Designing a minibinder against a bacterial GIY-YIG domain-containing protein

The surface that the binder covers on this bacterial GIY-YIG domain-containing protein has three parts: an exposed beta-strand edge, an acidic stretch just after it, and a hydrophobic patch running into the C-terminal tail. The 64-residue minibinder lays its third strand along that edge.

Target sequence: MLWTVYVLVSNSSSRSYVGITKDLDRRLQQHNGELPGGARTTTHGRPWKIGVRYGPFEERGEAQRVEYEVKKRRGADRLVWVPAAPGI

Starting binder: MAKKKKSPYEIAKVEMVGKSAIITLKRDRSKGKRPLKIEFFIPFKSKKEAEKFAENLLKAAKKQ

The two are predicted to dock like this:
């Protein structure tokens, strides 16, 4: 099982959400209330769509470091961030 | 400032798909890890905007 880092974009607001998962399709359904187990912070702003995904990662720790870096950005910067650019 | 940590990732390929981009990153080869892909689904208003983004990434990669 491999890890994916994802950025969700709200269709109803300017909000974004960053997370990691082993099953992006199922996790998106959870955030959208189509399955149980979503996040409290994504109840507002439904429906959500995938803006960016990063992967695969064989190790959770590597995915978590990328997730952390993405979370440091705000707004549209989350939708265009690439590791390995100068200053990353 | 001048001092930066070494990135474990290097841009190996940039591909254009419609108004989107897919970036392939290589990792430390000594660890045998597969390349990472970044798939941008919603970042650009036009194909030209996506192409400009891809060009800037390739220029940055060549400076390394």
């Amino acid at each position: 099982m491999l890890w994916t880092v994802y950025v969700l974009v709200s269709n109803s607001s300017s909000r974004s959400y960053v997370g990691i998962t082993k099953d992006l399709d199922r996790r998106l359904q959870q955030h959208n209330g189509e399955l149980p187990g979503g996040a409290r912070t994504t109840t507002h702003g439904r429906p959500w769509k995938i803006g960016v995904r990063y992967g695969p990662f064989e190790e959770r720790g590597e995915a978590q470091r990328v997730e952390y870096e993405v979370k440091k950005r705000r707004g549209a910067d989350r939708l265009v961030w690439v590791p390995a650019a100068p200053g990353i | 400032m001048a001092k930066k940590k070494k990135s474990p990732y290097e841009i190996a390929k940039v591909e254009m798909v419609g108004k989107s981009a897919i970036i392939t990153l290589k990792r430390d080869r000594s660890k045998g890890k597969r390349p990472l892909k970044i798939e941008f689904f919603i970042p650009f208003k036009s194909k030209k905007e996506a192409e400009k983004f891809a060009e800037n990434l390739l220029k940055a990669a060549k400076k390394q």

Every binding outcome here is computed from a predicted structure, and neither is measured. Each mutant carries replacements in the parent, meaning the best binder so far.

Binder Phe41 lies against target Ile50, Gly51 and Arg53, with a backbone hydrogen bond to Gly51. Binder Ser7 and Glu10 graze target Ala84, while binder Pro8 has no lasting contact. What is the predicted binding outcome of S7K, P8L, E10R and F41P together? No meaningful shift. Proline lacks an amide hydrogen, and the bond to target Gly51 disappears. The binder repositions so that its Leu8 and Tyr9 engage target Ala84, which may compensate.

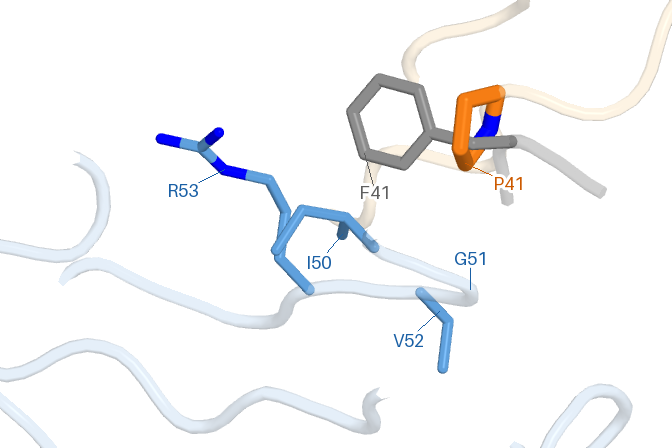
F41P beside target Ile50 to Arg53, with the old side chain gray, the new one orange and target residues blue. Here and below, any dashes link polar atoms that lie close in one sampled model; the text follows the consensus of the predictions, so the two can differ.

Binder Arg27 forms salt bridges with target Glu58 and Glu62 and a hydrogen bond to the Pro56 backbone. Can the R27Y mutant out-bind the parent? No, it is predicted to tie. The tyrosine settles on target Pro86, and binder Arg29 takes over the backbone bond, perhaps offsetting the loss.

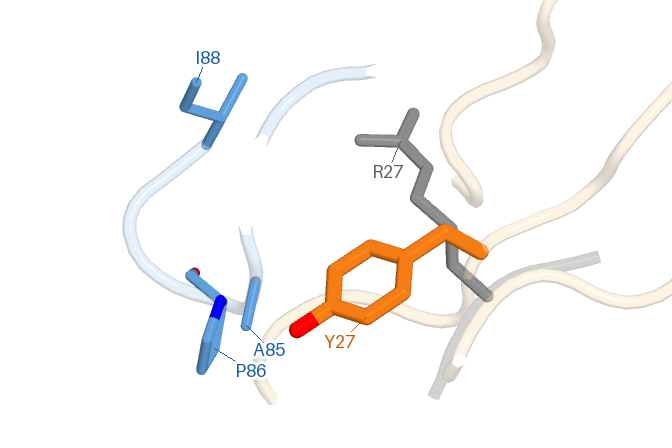
R27Y near target Ala85, Pro86 and Ile88, with the old binder laid onto the new pose.

Binder Ile38 contacts target Tyr54, Val82 and Pro83, and binder Phe40 contacts target Val52, Leu79, Val80 and Val82. Binder Glu39 pairs with target Arg53 by backbone and charge, while binder Glu10 is peripheral. Do E10R, I38R, E39Q and F40I reduce affinity? Yes, predicted affinity falls sharply. No reliable bound arrangement emerges. Disrupted hydrophobic packing and a lost salt bridge could both contribute.

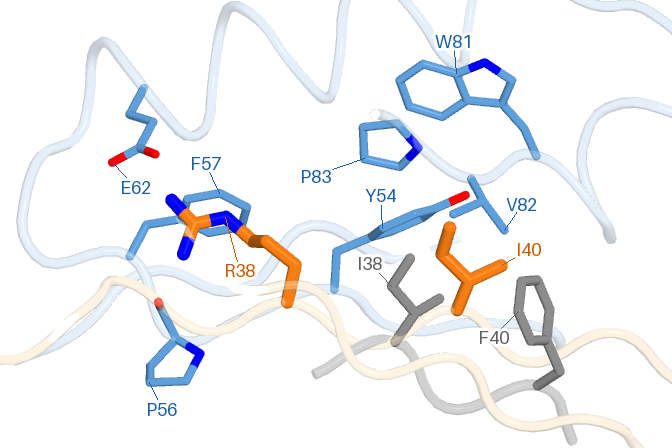
I38R and F40I laid onto the parent's pose, near target Tyr54, Val82 and Pro83.

Is F40D, which replaces the ring resting on target Val52, Leu79, Val80 and Val82, an upgrade? No, a predicted downgrade. The binder's placement becomes uncertain, probably because a small, charged aspartate is poorly suited to covering nonpolar side chains.

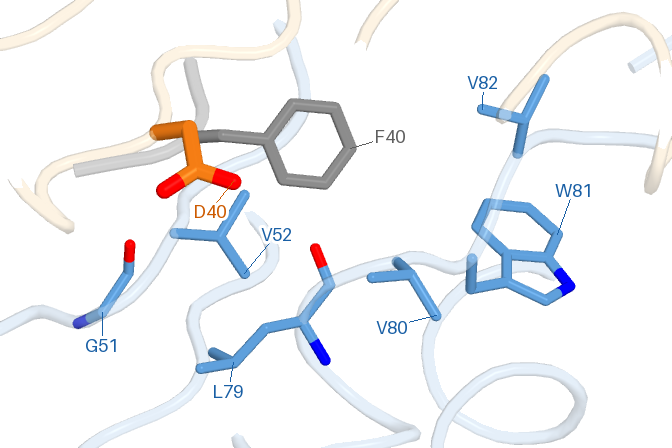
F40D among target Val52, Leu79, Val80 and Val82.

Binder Glu10 only brushes target Ala84. What does E10N do to predicted binding? Very little. The asparagine has no persistent contact, and although the binder shifts, this position seems to contribute little.

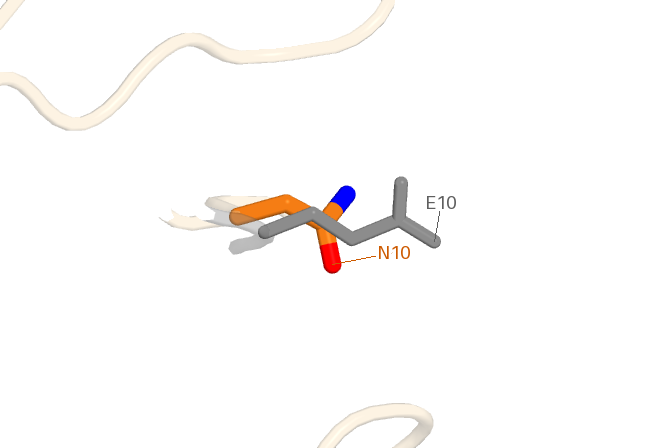
E10N, with the old binder laid onto the new pose and no target residue close enough to draw.

Binder Ile38, Phe40 and Leu57 all touch target Val82, and binder Ile42 touches target Lys49 and Gly51. Can a mutant with I38L, F40D, I42E and L57Y out-bind the parent? No, it is predicted to fall far short. It finds no convincing pose. F40D alone costs less, so the other replacements probably add to the damage.

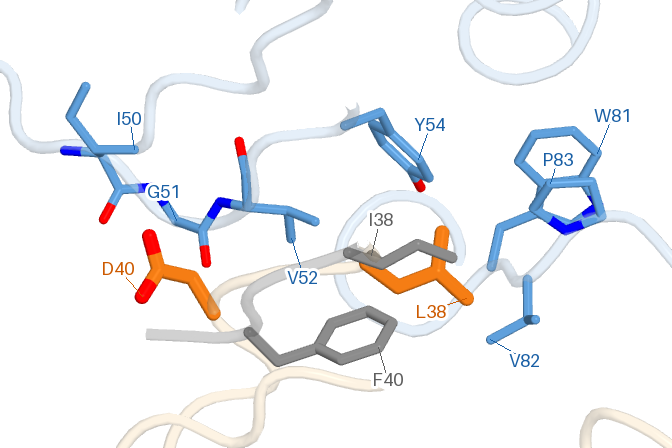
F40D and I38L laid onto the parent's pose, near target Val52, Tyr54 and Val82.

Binder Arg34 forms a salt bridge with target Glu58, while binder Ile38, Glu39 and Phe41 line the target strand. Do R34P, I38R, E39G and F41Y reduce affinity? Yes, computed affinity drops steeply. With no dependable pose the cause is uncertain, but the mutant removes salt-bridging side chains and puts a charge at a hydrophobic position.

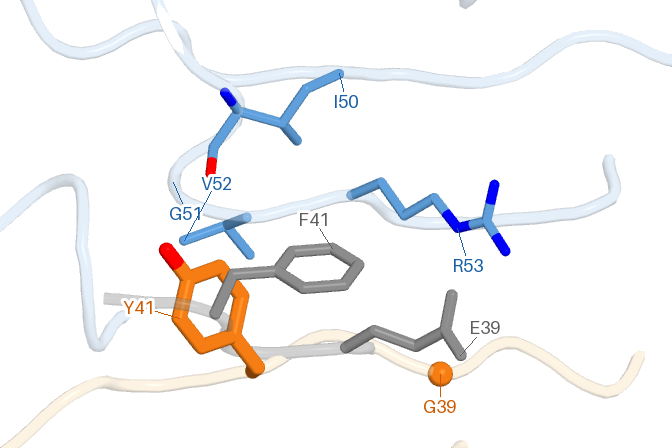
F41Y and E39G laid onto the parent's pose, beside target Ile50 to Arg53.

Binder Tyr9 and Arg27 both engage target Glu62, and binder Ile38 and Phe40 cover the hydrophobic patch. Is combining Y9K, R27M, I38K and F40H an upgrade? No, a large predicted downgrade. The complex cannot be modelled with confidence. Polar side chains on the patch are a plausible cause, though no replacement is isolated.

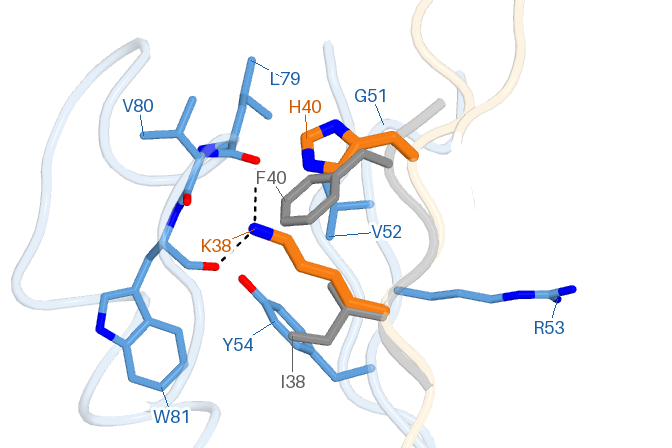
I38K and F40H near target Val52, Tyr54, Leu79 and Val80.

Binder Leu36 rests on target Gly55 and Phe57. What is the binding outcome of L36R? A large predicted reduction. This replacement alone leaves the binder without a clear placement, suggesting that a long, charged side chain cannot stand in for leucine against the aromatic ring.

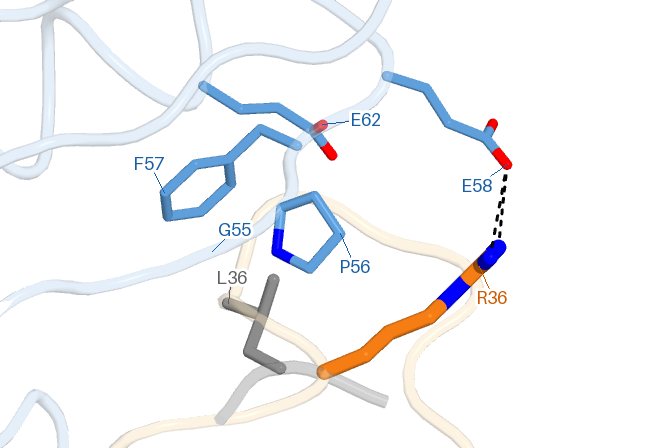
L36R beside target Gly55, Phe57, Glu58 and Glu62.

Ala60, in the binder's helix, skims target Pro86. Can A60L out-bind the parent? No, the prediction is a tie. The leucine finds no stable contact, so its extra bulk apparently goes unused.

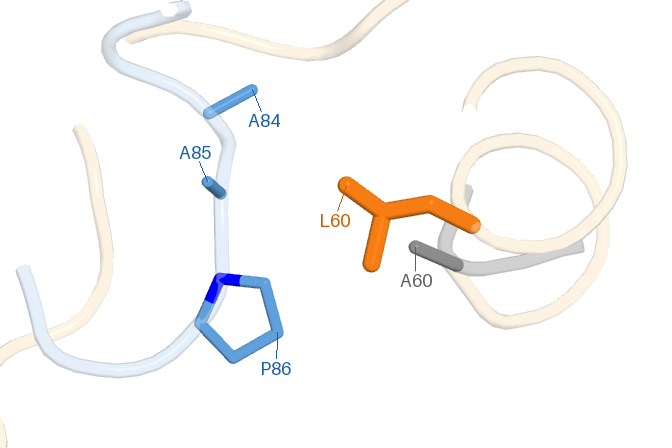
A60L near target Ala84, Ala85 and Pro86.

Asn56, in the same helix, has no regular contact with the target. Does N56K reduce affinity? No, predicted affinity increases, and this mutant becomes the parent. The lysine has no steady partner either, but binder Phe44 now meets target Val80, so the benefit may be indirect.

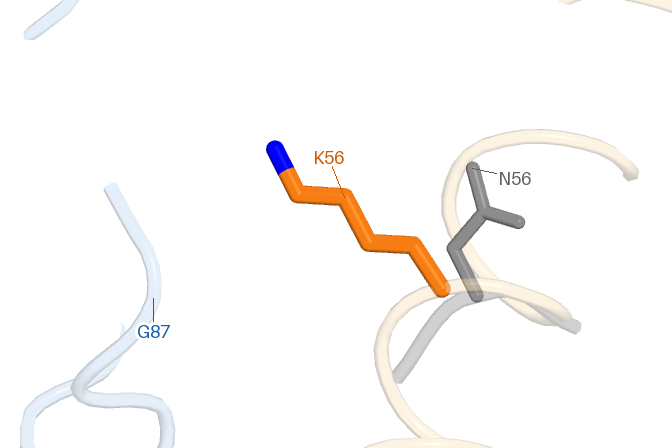
N56K with target Gly87.

Binder Lys19 sits in a loop without a consistent target contact. Is K19I an upgrade? Yes, a predicted upgrade, and it is carried forward. The isoleucine makes no lasting contact itself, but the pose changes: binder Leu36 reaches target Pro83 and binder Leu57 reaches target Val80, while binder Tyr9 and Arg27 lose hydrogen bonds. The added hydrophobic packing may outweigh those losses.

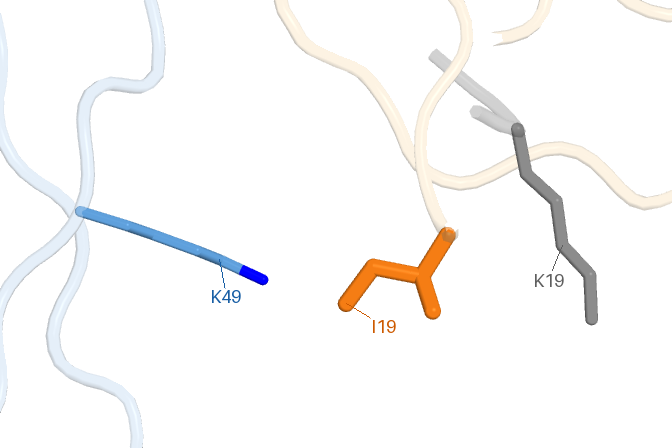
K19I near target Lys49, with the old binder laid onto the new pose.

In this parent, binder loop residue Ser7 has no sustained target contact. What is the outcome of S7G? A large reduction in predicted binding. The binder moves, but the glycine gains no partner, and the contacts do not explain the loss.

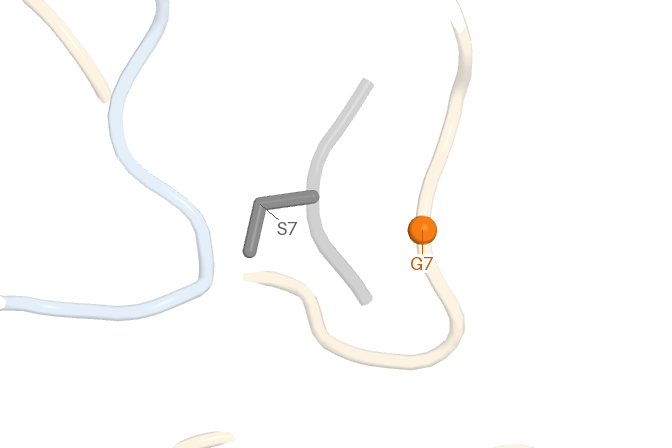
S7G, with the old binder laid onto the new pose and no target residue within drawing range.

Binder Glu39 holds target Arg53 through a backbone hydrogen bond, packing and a salt bridge. Can E39Q out-bind the parent? No, its predicted binding falls far short. Glutamine keeps the backbone bond and packing but loses the salt bridge, and the pose shifts. Because the two side chains are so similar in shape, the missing charge is the likely cause.

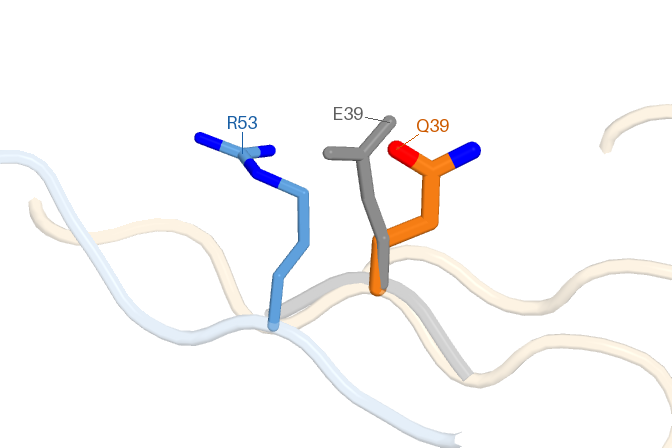
E39Q beside target Arg53.

Binder Lys37 pairs backbone to backbone with target Gly55. Does K37E reduce affinity? Yes, modelled affinity decreases. That bond survives, but binder Leu36 slips off target Phe57 and Pro83, and binder Phe41 leaves target Arg53. Reversing the charge may favor a less well packed pose.

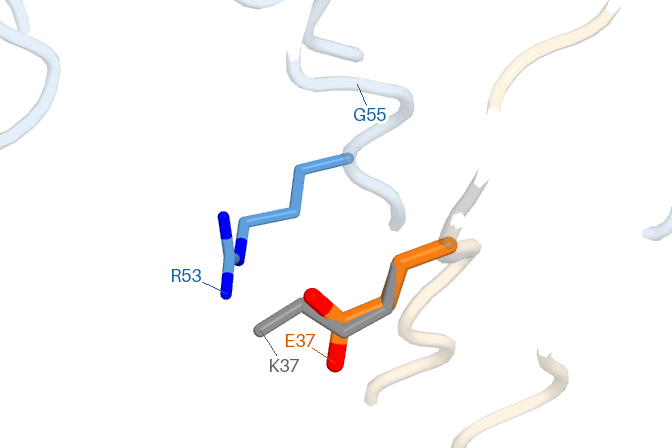
K37E near target Arg53 and Gly55.

Binder Phe40 still covers target Val52, Leu79, Val80 and Val82. Is F40T an upgrade? No, a computed downgrade. Threonine only grazes target Gly51, Val52 and Leu79. Together with F40D, this suggests that the patch needs a large hydrophobic side chain, and that being uncharged is not enough.

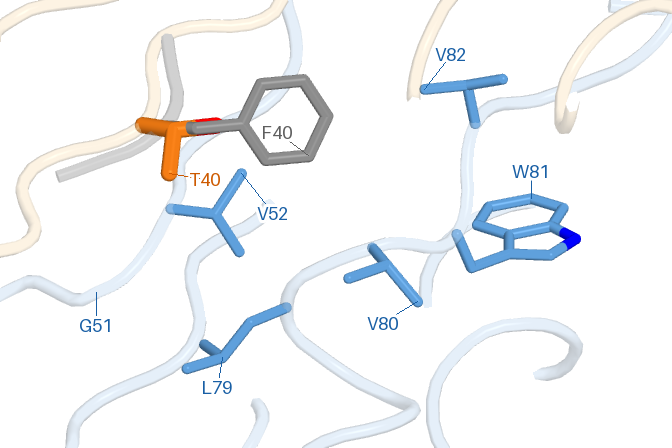
F40T among target Val52, Leu79, Val80 and Val82.

Binder Lys6 and Met16 lack steady target contacts, while binder Lys37 and Glu39 pair with target Gly55 and Arg53, respectively. What is the binding outcome of K6P, M16V, K37I and E39D? A predicted improvement, and all four pass to the new parent. Both backbone pairings persist, and aspartate keeps the salt bridge. Binder Arg27 now bonds to the backbone of target Pro83 and Ala84, while the binder's helix loses contacts with target Val80 and Val82. Valine and isoleucine suit strands and may help, but no single replacement can take the credit.

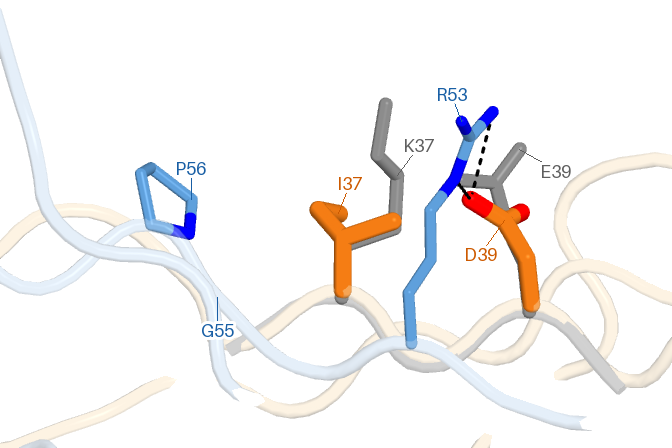
E39D and K37I beside target Arg53, Gly55 and Pro56.

Binder Arg27 now donates hydrogen bonds to the backbone of target Pro83, Ala84 and Ile88. Can R27F out-bind the parent? No, it is expected to fall far short. Phenylalanine lies against target Ala85 and Pro86 but cannot make those bonds. The starting design tolerates tyrosine here, so the arginine's value probably depends on the pose.

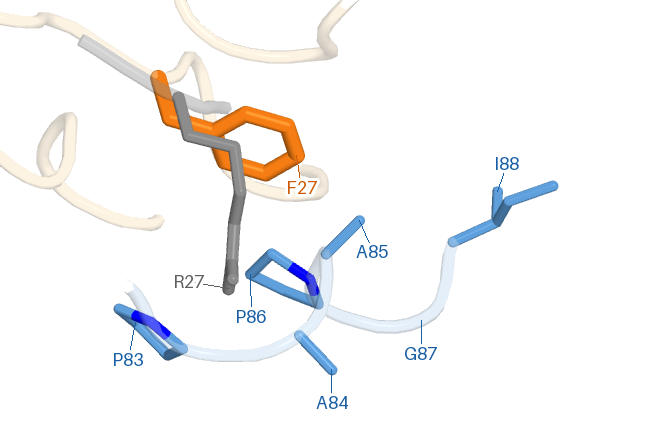
R27F beside target Pro83 to Ile88.

The best design overall carries K6P, M16V, K19I, K37I, E39D and N56K. Its interface is modelled with confidence, and it is predicted to bind far better than the starting binder.

Final binder: MAKKKPSPYEIAKVEVVGISAIITLKRDRSKGKRPLIIDFFIPFKSKKEAEKFAEKLLKAAKKQ

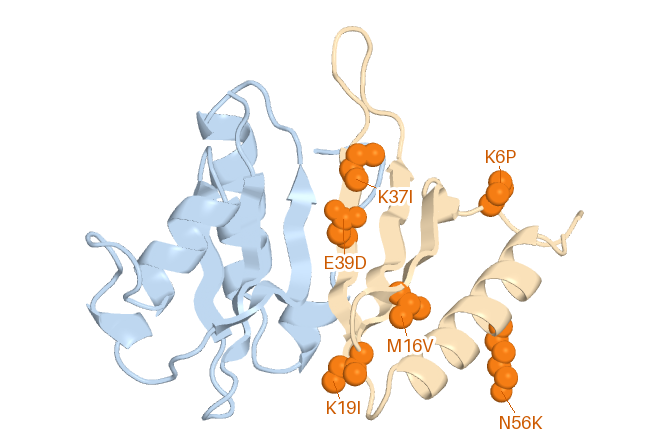
The final complex, with the target pale blue, the binder pale orange and side chains that differ from the start as orange spheres.

The predictions favor a binder strand that pairs with target Gly51, Arg53 and Gly55 and presents hydrophobic side chains along one face. Binder Leu36 covers target Phe57, binder Ile38 meets target Tyr54 and Val82, and the bulky binder Phe40 spans target Val52, Leu79, Val80 and Val82. The case for Ile38 is less direct, since it is never replaced alone. On the other face, binder position 39 does best with an acid, glutamate or aspartate, opposite target Arg53. In the final pose, binder Arg27 supplies hydrogen bonds to the target's tail, and basic binder loop residues meet target Glu58 and Glu62.

The predictions disfavor arginine at binder position 36, glutamate at 37, a neutral amide at 39, small polar residues at 40, glycine at 7, and phenylalanine at 27 once that position grips the tail. They favor keeping binder Ile19 and Lys56, which appear to help indirectly.